# Reshaping a minibinder for a LOB domain protein

The binder covered a largely helical surface on a LOB domain-containing protein from Asteroideae: a patch of mixed greasy and polar side chains, followed by a long stretch rich in leucine, isoleucine and glutamine. The binder itself had 76 residues in three helices.

Target sequence: MFRFHKLDKTTSTRCAVCKYFRRRCPPDCIFAPYFPNDNPHKFTCVHRFYGASNISKMLEELPVYLRAELVESLYYEAKCRVQDPVYGCVGIISSLHQQIQVAQTQLAKTQAEISVLNANFVVAQPPSSLDESLVQQNGVDHGLDDPFNTWFY

Starting binder: MKEMFERLDRLKEIIEHIFDKGNFDEMKKSFAAGLYAYYLEKGFENFKKGDFSLEEKEEILNYLKELVKEFFKLMQ

The predicted pose of the binder on its target:
Amino acid sequence: MFRFHKLDKTTSTRCAVCKYFRRRCPPDCIFAPYFPNDNPHKFTCVHRFYGASNISKMLEELPVYLRAELVESLYYEAKCRVQDPVYGCVGIISSLHQQIQVAQTQLAKTQAEISVLNANFVVAQPPSSLDESLVQQNGVDHGLDDPFNTWFY
Amino acid sequence: MKEMFERLDRLKEIIEHIFDKGNFDEMKKSFAAGLYAYYLEKGFENFKKGDFSLEEKEEILNYLKELVKEFFKLMQ
């Protein structure tokens, strides 16, 4: 069970940043909400690439409700740079771009298939006399076996 | 889906606060790369996990693609 910063032990309640710099953690420490001492690797990882003073300045530039997301994205980017020092997060963004394009192509194929099926459904819906023309269209119109059929698979 | 777009809009808001002031050095480019990668990965994971209509899927993918374009403009 983790100790909470409400306890009177200053060294056990300091945030990771103040613990790293061996200083007391004030009640209004700008780092404390985002760098708790239960995960000190988060701060050392981000500090390695950005520096505590730069992180502090960026936090001060943001409204409070955005600060947590900034810190998480900096940590994410720092982890990317450890895993891939050459490309870092640019490599991930490029991979996601390709995945988004694949997904867009798949969606367009599905939309096109639905449009064709709706067109065939409308033809098949007139009252009563068209059950055999639907069967005939499905069984004998070999235009549906050509390149347009390939697009629906 | 409203909640997902609100989170993606937070990316744009952060970028405006940090980069709207003109100076776009290498450190801010690194921050932008981390921000865009984080939000794009979360957005695409939500797209894959979510139960969206085809129209909603198209809207999400267009938004994510525009974010990628914005990122590469910032990196120029």

All structures and binding outcomes here were computed, not measured. Each variant was made from, and compared with, the best design so far, called the reference.

## Variant 1

Binder changes Phe44→Tyr, Leu61→Phe and Leu64→Tyr replaced residues lying along target Leu96 to Gln104. Their predicted effect on binding was detrimental, and they were discarded. Phe61 reached additional target residues, but Tyr44 and binder Phe47 lost target Ala103. The larger rings may have crowded this stretch.

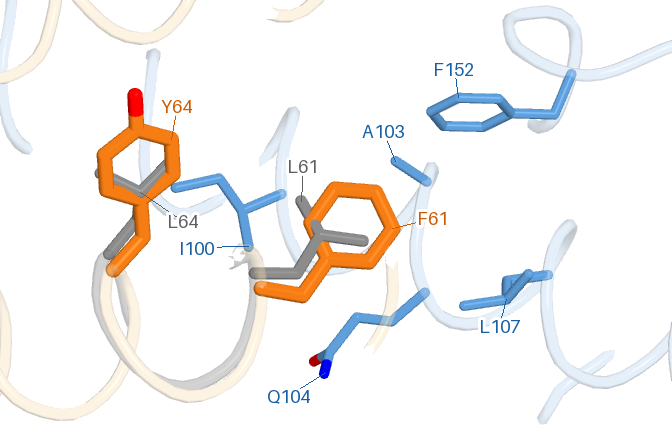
Leu61→Phe and Leu64→Tyr near target Ile100 and Gln104, with old side chains gray, new ones orange and target residues blue. These views use one predicted model apiece and draw its polar contacts as dashes; some don't hold up in repeat predictions, and the text doesn't count them.

## Variant 2

Phe44→Tyr returned with Val68→Ile, at positions touching target Leu96 to Ala103 and His97, respectively. With both made, predicted binding was comparable, and the reference stayed. Ile68 added target Ile93 while Tyr44 lost target Ala103, perhaps an even trade between conservative changes.

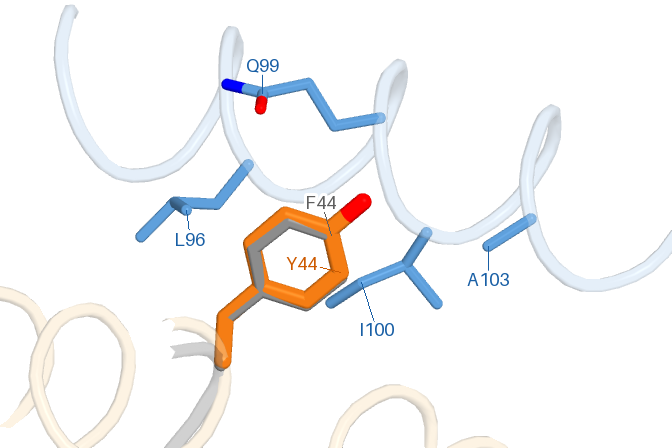
Phe44→Tyr beside target Leu96, Gln99, Ile100 and Ala103.

## Variant 3

Tyr36→Phe altered a residue grazing target Ile93, and Glu41→Ile one hydrogen-bonded to target Tyr76. Carrying both, the binder was expected to attach about as firmly, and neither was kept. Ile41 packed against target Tyr76 and Ile92, so hydrophobic contact may have compensated for the bond.

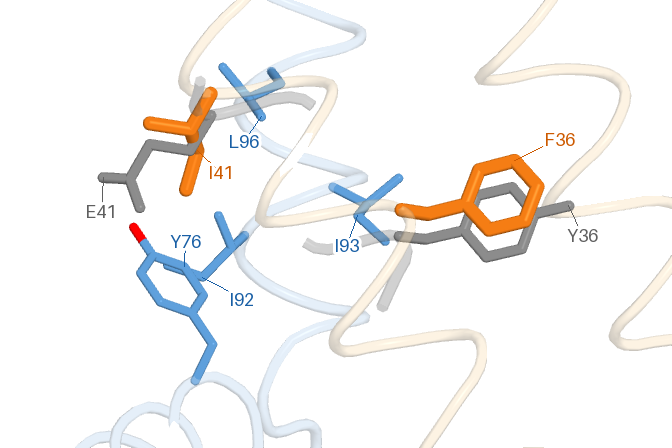
Glu41→Ile and Tyr36→Phe near target Tyr76, Ile92 and Ile93.

## Variant 4

Ser30→Asn replaced a serine skimming target Tyr50, Glu77 and Arg81; Ala37→Trp replaced an alanine nestled against target Cys89, Ile92 and Ile93. Introducing them brought a decline in predicted binding, so the reference stood. Trp37 added target Glu77 and Cys80, but was possibly too bulky to fit comfortably.

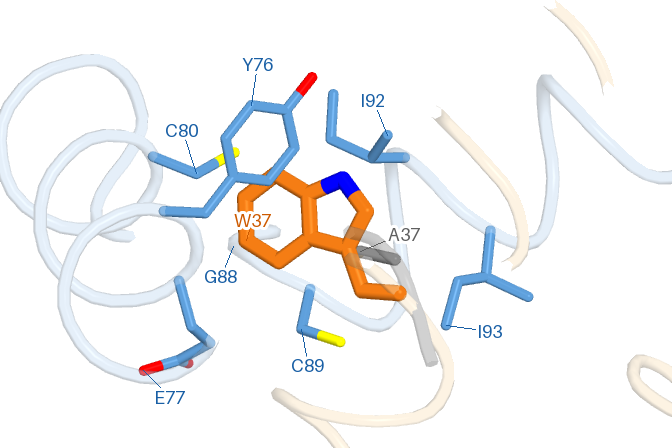
Ala37→Trp among target Glu77, Cys80, Cys89, Ile92 and Ile93.

## Variant 5

Tyr36→Phe, Ala37→Pro and Leu40→Met changed residues gathered around target Ile93. The modelled effect was strongly detrimental, and all were dropped. Pro37 exchanged target Ile92 for Tyr76, and Met40 moved to target Leu96. Proline, which cannot donate a backbone hydrogen bond, may have distorted the binder's second helix.

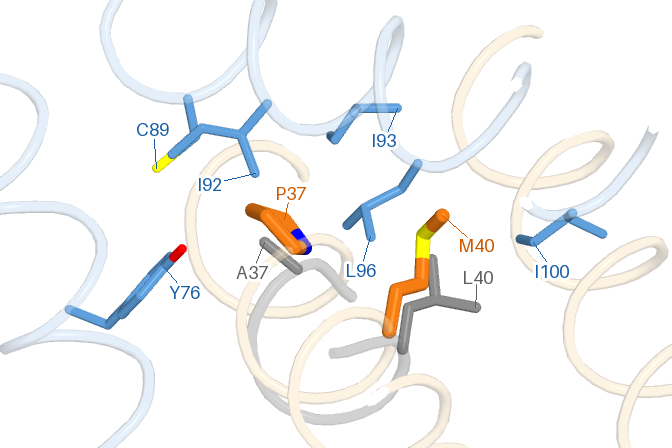
Ala37→Pro and Leu40→Met near target Tyr76, Ile93 and Leu96.

## Variant 6

Tyr39→Phe removed a hydroxyl bonded to target Glu69, Leu40→Phe enlarged a neighbor of target Ile93, and Lys65→Tyr replaced a residue brushing target Ile100 and Gln104. With these made, binding was predicted to be poorer, and none was retained. Tyr65 spread across target His97 to Gln104, but the lost hydrogen bond and reduced packing at target Ala103 and Val90 may have outweighed that.

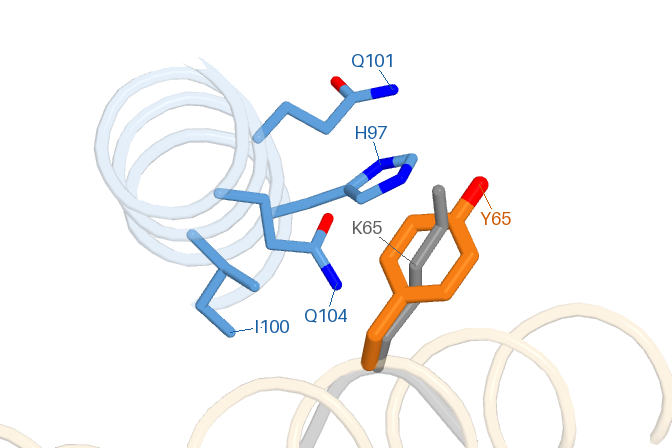
Lys65→Tyr beside target His97, Ile100, Gln101 and Gln104.

## Variant 7

Met27→Asn replaced a residue resting on target Asn54, and Phe31→Leu one against target Met58 and Leu74. Carrying both, the binder was predicted to attach more firmly, and it became the reference. Asn27 made only glancing contacts, while Leu31 met target Leu70 and Leu74 and formed a backbone hydrogen bond to target Tyr50. Leucine perhaps fitted this hydrophobic patch better, though neither change was tested alone.

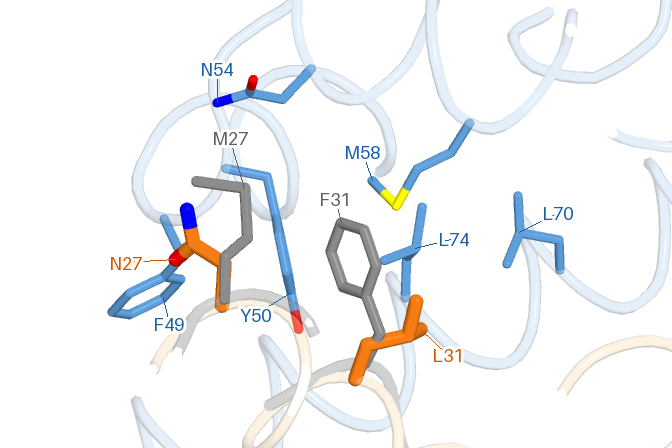
Phe31→Leu and Met27→Asn near target Tyr50, Asn54, Leu70 and Leu74.

## Variant 8

Leu35→Tyr enlarged a residue touching target Ser73, and Lys57→Arg altered one grazing target Leu107. Introducing them gave a steep decline in computed binding, and both were discarded. Tyr35 added target Leu70, but binder Leu31 lost its hydrogen bond, suggesting that the ring disturbed the local fit.

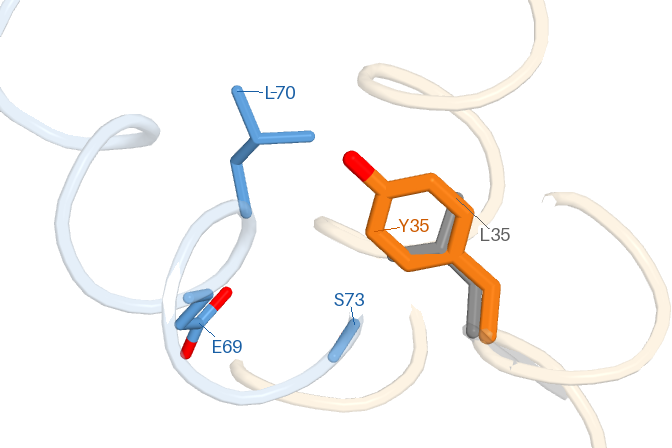
Leu35→Tyr beside target Glu69, Leu70 and Ser73.

## Variant 9

Glu13→Asp shortened a partner of target Tyr65 and Leu66, while Leu61→Glu replaced one of target Ala103 and Gln104. The predicted effect was highly detrimental, leaving the reference unchanged. Asp13 still hydrogen-bonded to Tyr65 but no longer packed against it. Glu61 put a charge beside target Ala103 and Leu107, where shedding water was probably costly.

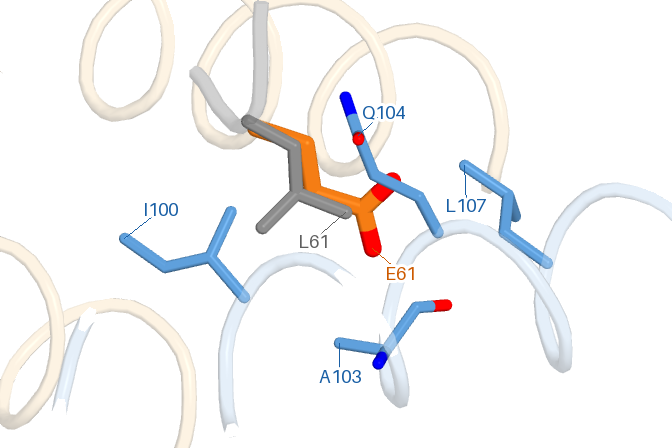
Leu61→Glu near target Ala103, Gln104 and Leu107.

## Variant 10

Phe24→Pro, in a loop, accompanied Glu59→Lys and Tyr63→Phe in the third helix; none of the old residues touched the target consistently. With these made, binding was expected to be better, and this became the reference. Phe63 met target Trp151, plausibly helped by losing its polar hydroxyl, and proline may have stiffened the loop. Binder Leu31 gained target Ser73 but lost its hydrogen bond, so that bond was apparently dispensable. The individual contributions remained unresolved.

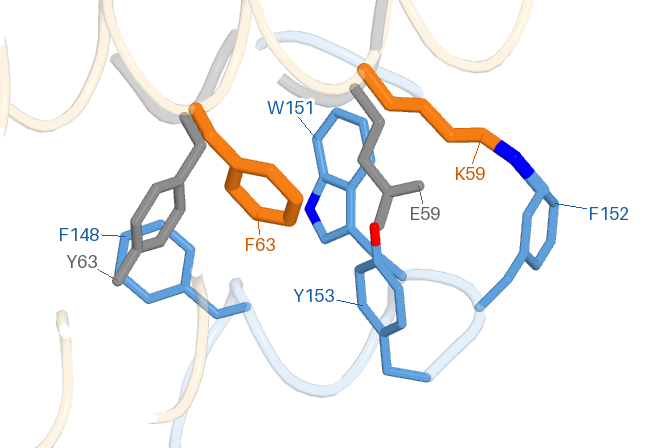
Glu59→Lys and Tyr63→Phe near target Phe148 and Trp151, with the old binder laid onto the new pose.

## Variant 11

Tyr36→Trp, Leu61→Lys and Asn62→Asp replaced residues that respectively grazed target Ile93, packed against Ala103 and Gln104, and hydrogen-bonded to Gln104. Carrying them, the binder was predicted to attach far less firmly, and they were dropped. No reliable bound arrangement emerged, so contacts could not explain the result, though charge at position 61 was again a suspect.

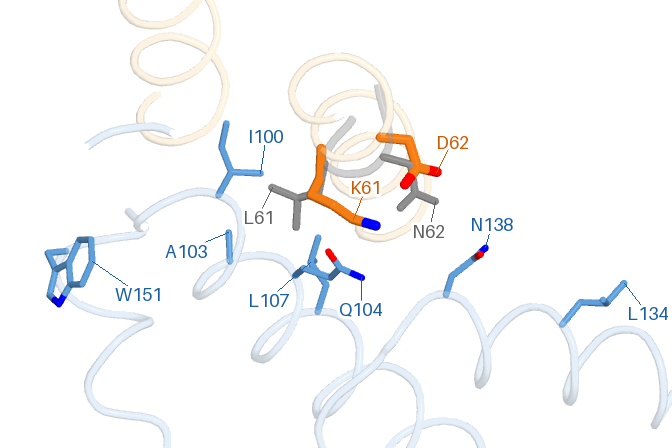
Leu61→Lys and Asn62→Asp near target Ala103, Gln104 and Leu107.

## Variant 12

Ile14→Tyr replaced a residue against target Leu66 and Glu69; Glu58→Thr shortened one touching target Leu107 and bonded to Gln111. Introducing them produced a large predicted decline, and neither was kept. Thr58 retained only the bond. Tyr14 switched to target Leu62, and binder Glu13 and His17 lost packing, as though the ring had pried the first helix away.

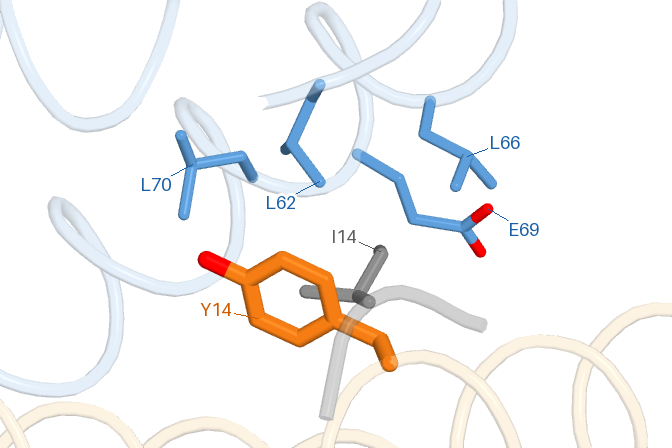
Ile14→Tyr among target Leu62, Leu66 and Glu69.

## Variant 13

Ala33→Asn, Phe44→Glu and Leu54→Met changed residues that respectively skimmed the target around Val90, covered Leu96 to Ala103, and touched Leu107 and Thr110. The computed effect was severely detrimental, so the reference remained. Met54 added target Gln111 and Ile114, but Glu44 held only target Leu96. Trading a ring for a charge on this greasy surface was the likeliest cause.

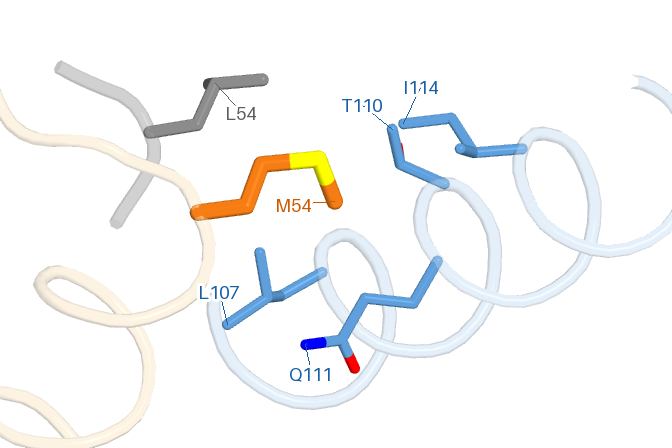
Leu54→Met beside target Leu107, Thr110, Gln111 and Ile114.

## Variant 14

Phe5→Tyr altered a residue against target Phe148 and Trp151, while Glu13→Gln and Leu61→Val revisited the contacts around target Tyr65 and Gln104. With these made, modelled binding was comparable, and the reference stayed. Tyr5 hydrogen-bonded to target Phe148's backbone, Gln13 preserved glutamate's contacts, and Val61 touched target Gln104 and Leu107. Keeping length at 13 and a compact hydrophobic group at 61 apparently sufficed.

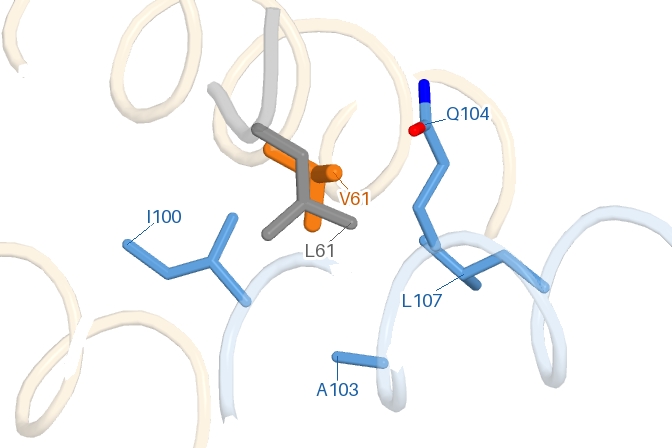
Leu61→Val near target Ala103, Gln104 and Leu107.

## Variant 15

Glu13→Asp, beside target Tyr65, came with Glu58→Trp, beside target Leu107 and Gln111, and Glu70→Pro, at a position without steady contact. Carrying these, the binder was expected to attach much less firmly, and all were discarded. Asp13 again lost packing against Tyr65, and Trp58 reached target Gln104 and Ala108 but gave up the Gln111 bond. Proline may also have disrupted the third helix.

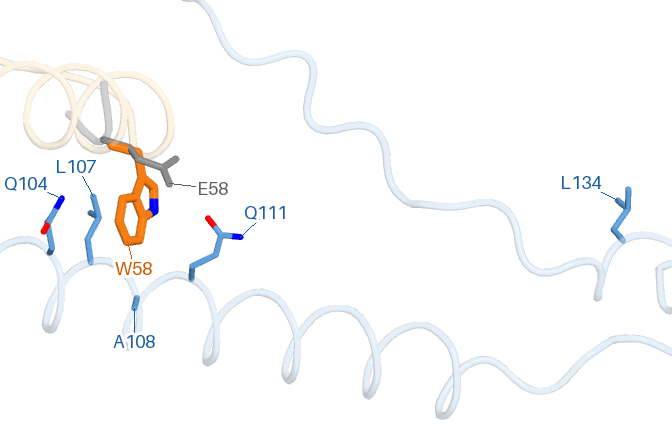
Glu58→Trp beside target Gln104, Leu107, Ala108 and Gln111.

## Variant 16

Leu31→Phe and Phe63→Tyr restored starting residues at the contacts around target Leu74 and Trp151, while Lys65→Leu replaced a residue now hydrogen-bonded to target Gln104. Introducing them brought a sharp fall in predicted binding, and the reference stood. The binder shifted: Phe31 regained target Met58, Tyr63 left Trp151, and Leu65 traded the bond for target Ile100. This fitted a preference for Leu31 and Phe63 without isolating either.

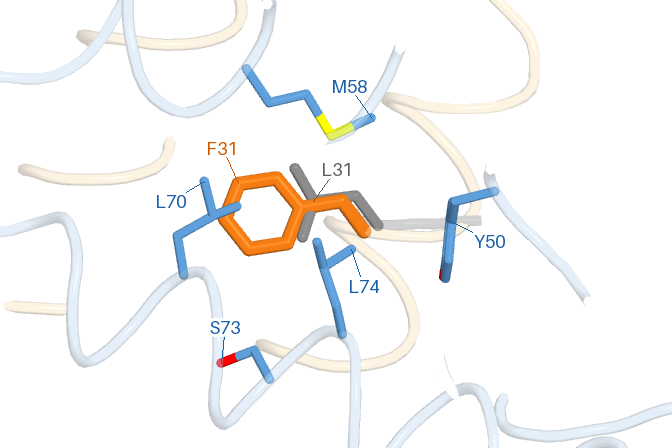
Leu31→Phe among target Met58, Leu70, Ser73 and Leu74.

## What the predictions favor

The best design was variant 10, which carried Phe24→Pro, Met27→Asn, Phe31→Leu, Glu59→Lys and Tyr63→Phe. It was predicted to bind far better than the start, through a confidently modelled interface.

Final binder: MKEMFERLDRLKEIIEHIFDKGNPDENKKSLAAGLYAYYLEKGFENFKKGDFSLEEKEKILNFLKELVKEFFKLMQ

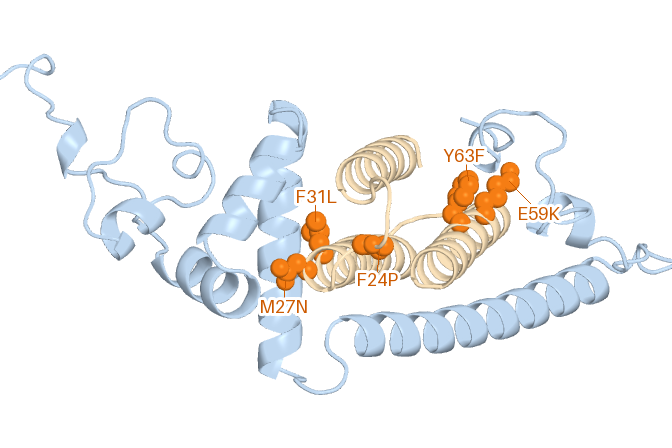
The final complex, with the target pale blue, the binder pale orange and side chains differing from the start as orange spheres.

The predictions favored hydrophobic side chains sized to their sites: binder Ile14 against target Leu66, Leu31 against target Leu70 and Leu74, Leu35 beside target Ser73, and a small Ala37 against target Cys89 and Ile93. Farther along, they favored an aromatic ring at binder position 44, leucine or valine at 61, and Phe63 against target Trp151. Preferred polar partners were glutamate or glutamine at 13 for target Tyr65, Tyr39 for target Glu69, Glu58 for target Gln111, and Asn62 and Lys65 for target Gln104.

Because changes always came in groups, these preferences remain inferences. They argue against charge at binder positions 44 and 61, aspartate at 13, proline within helices, and large rings at 14, 35 and 37, even where a ring touches more of the target.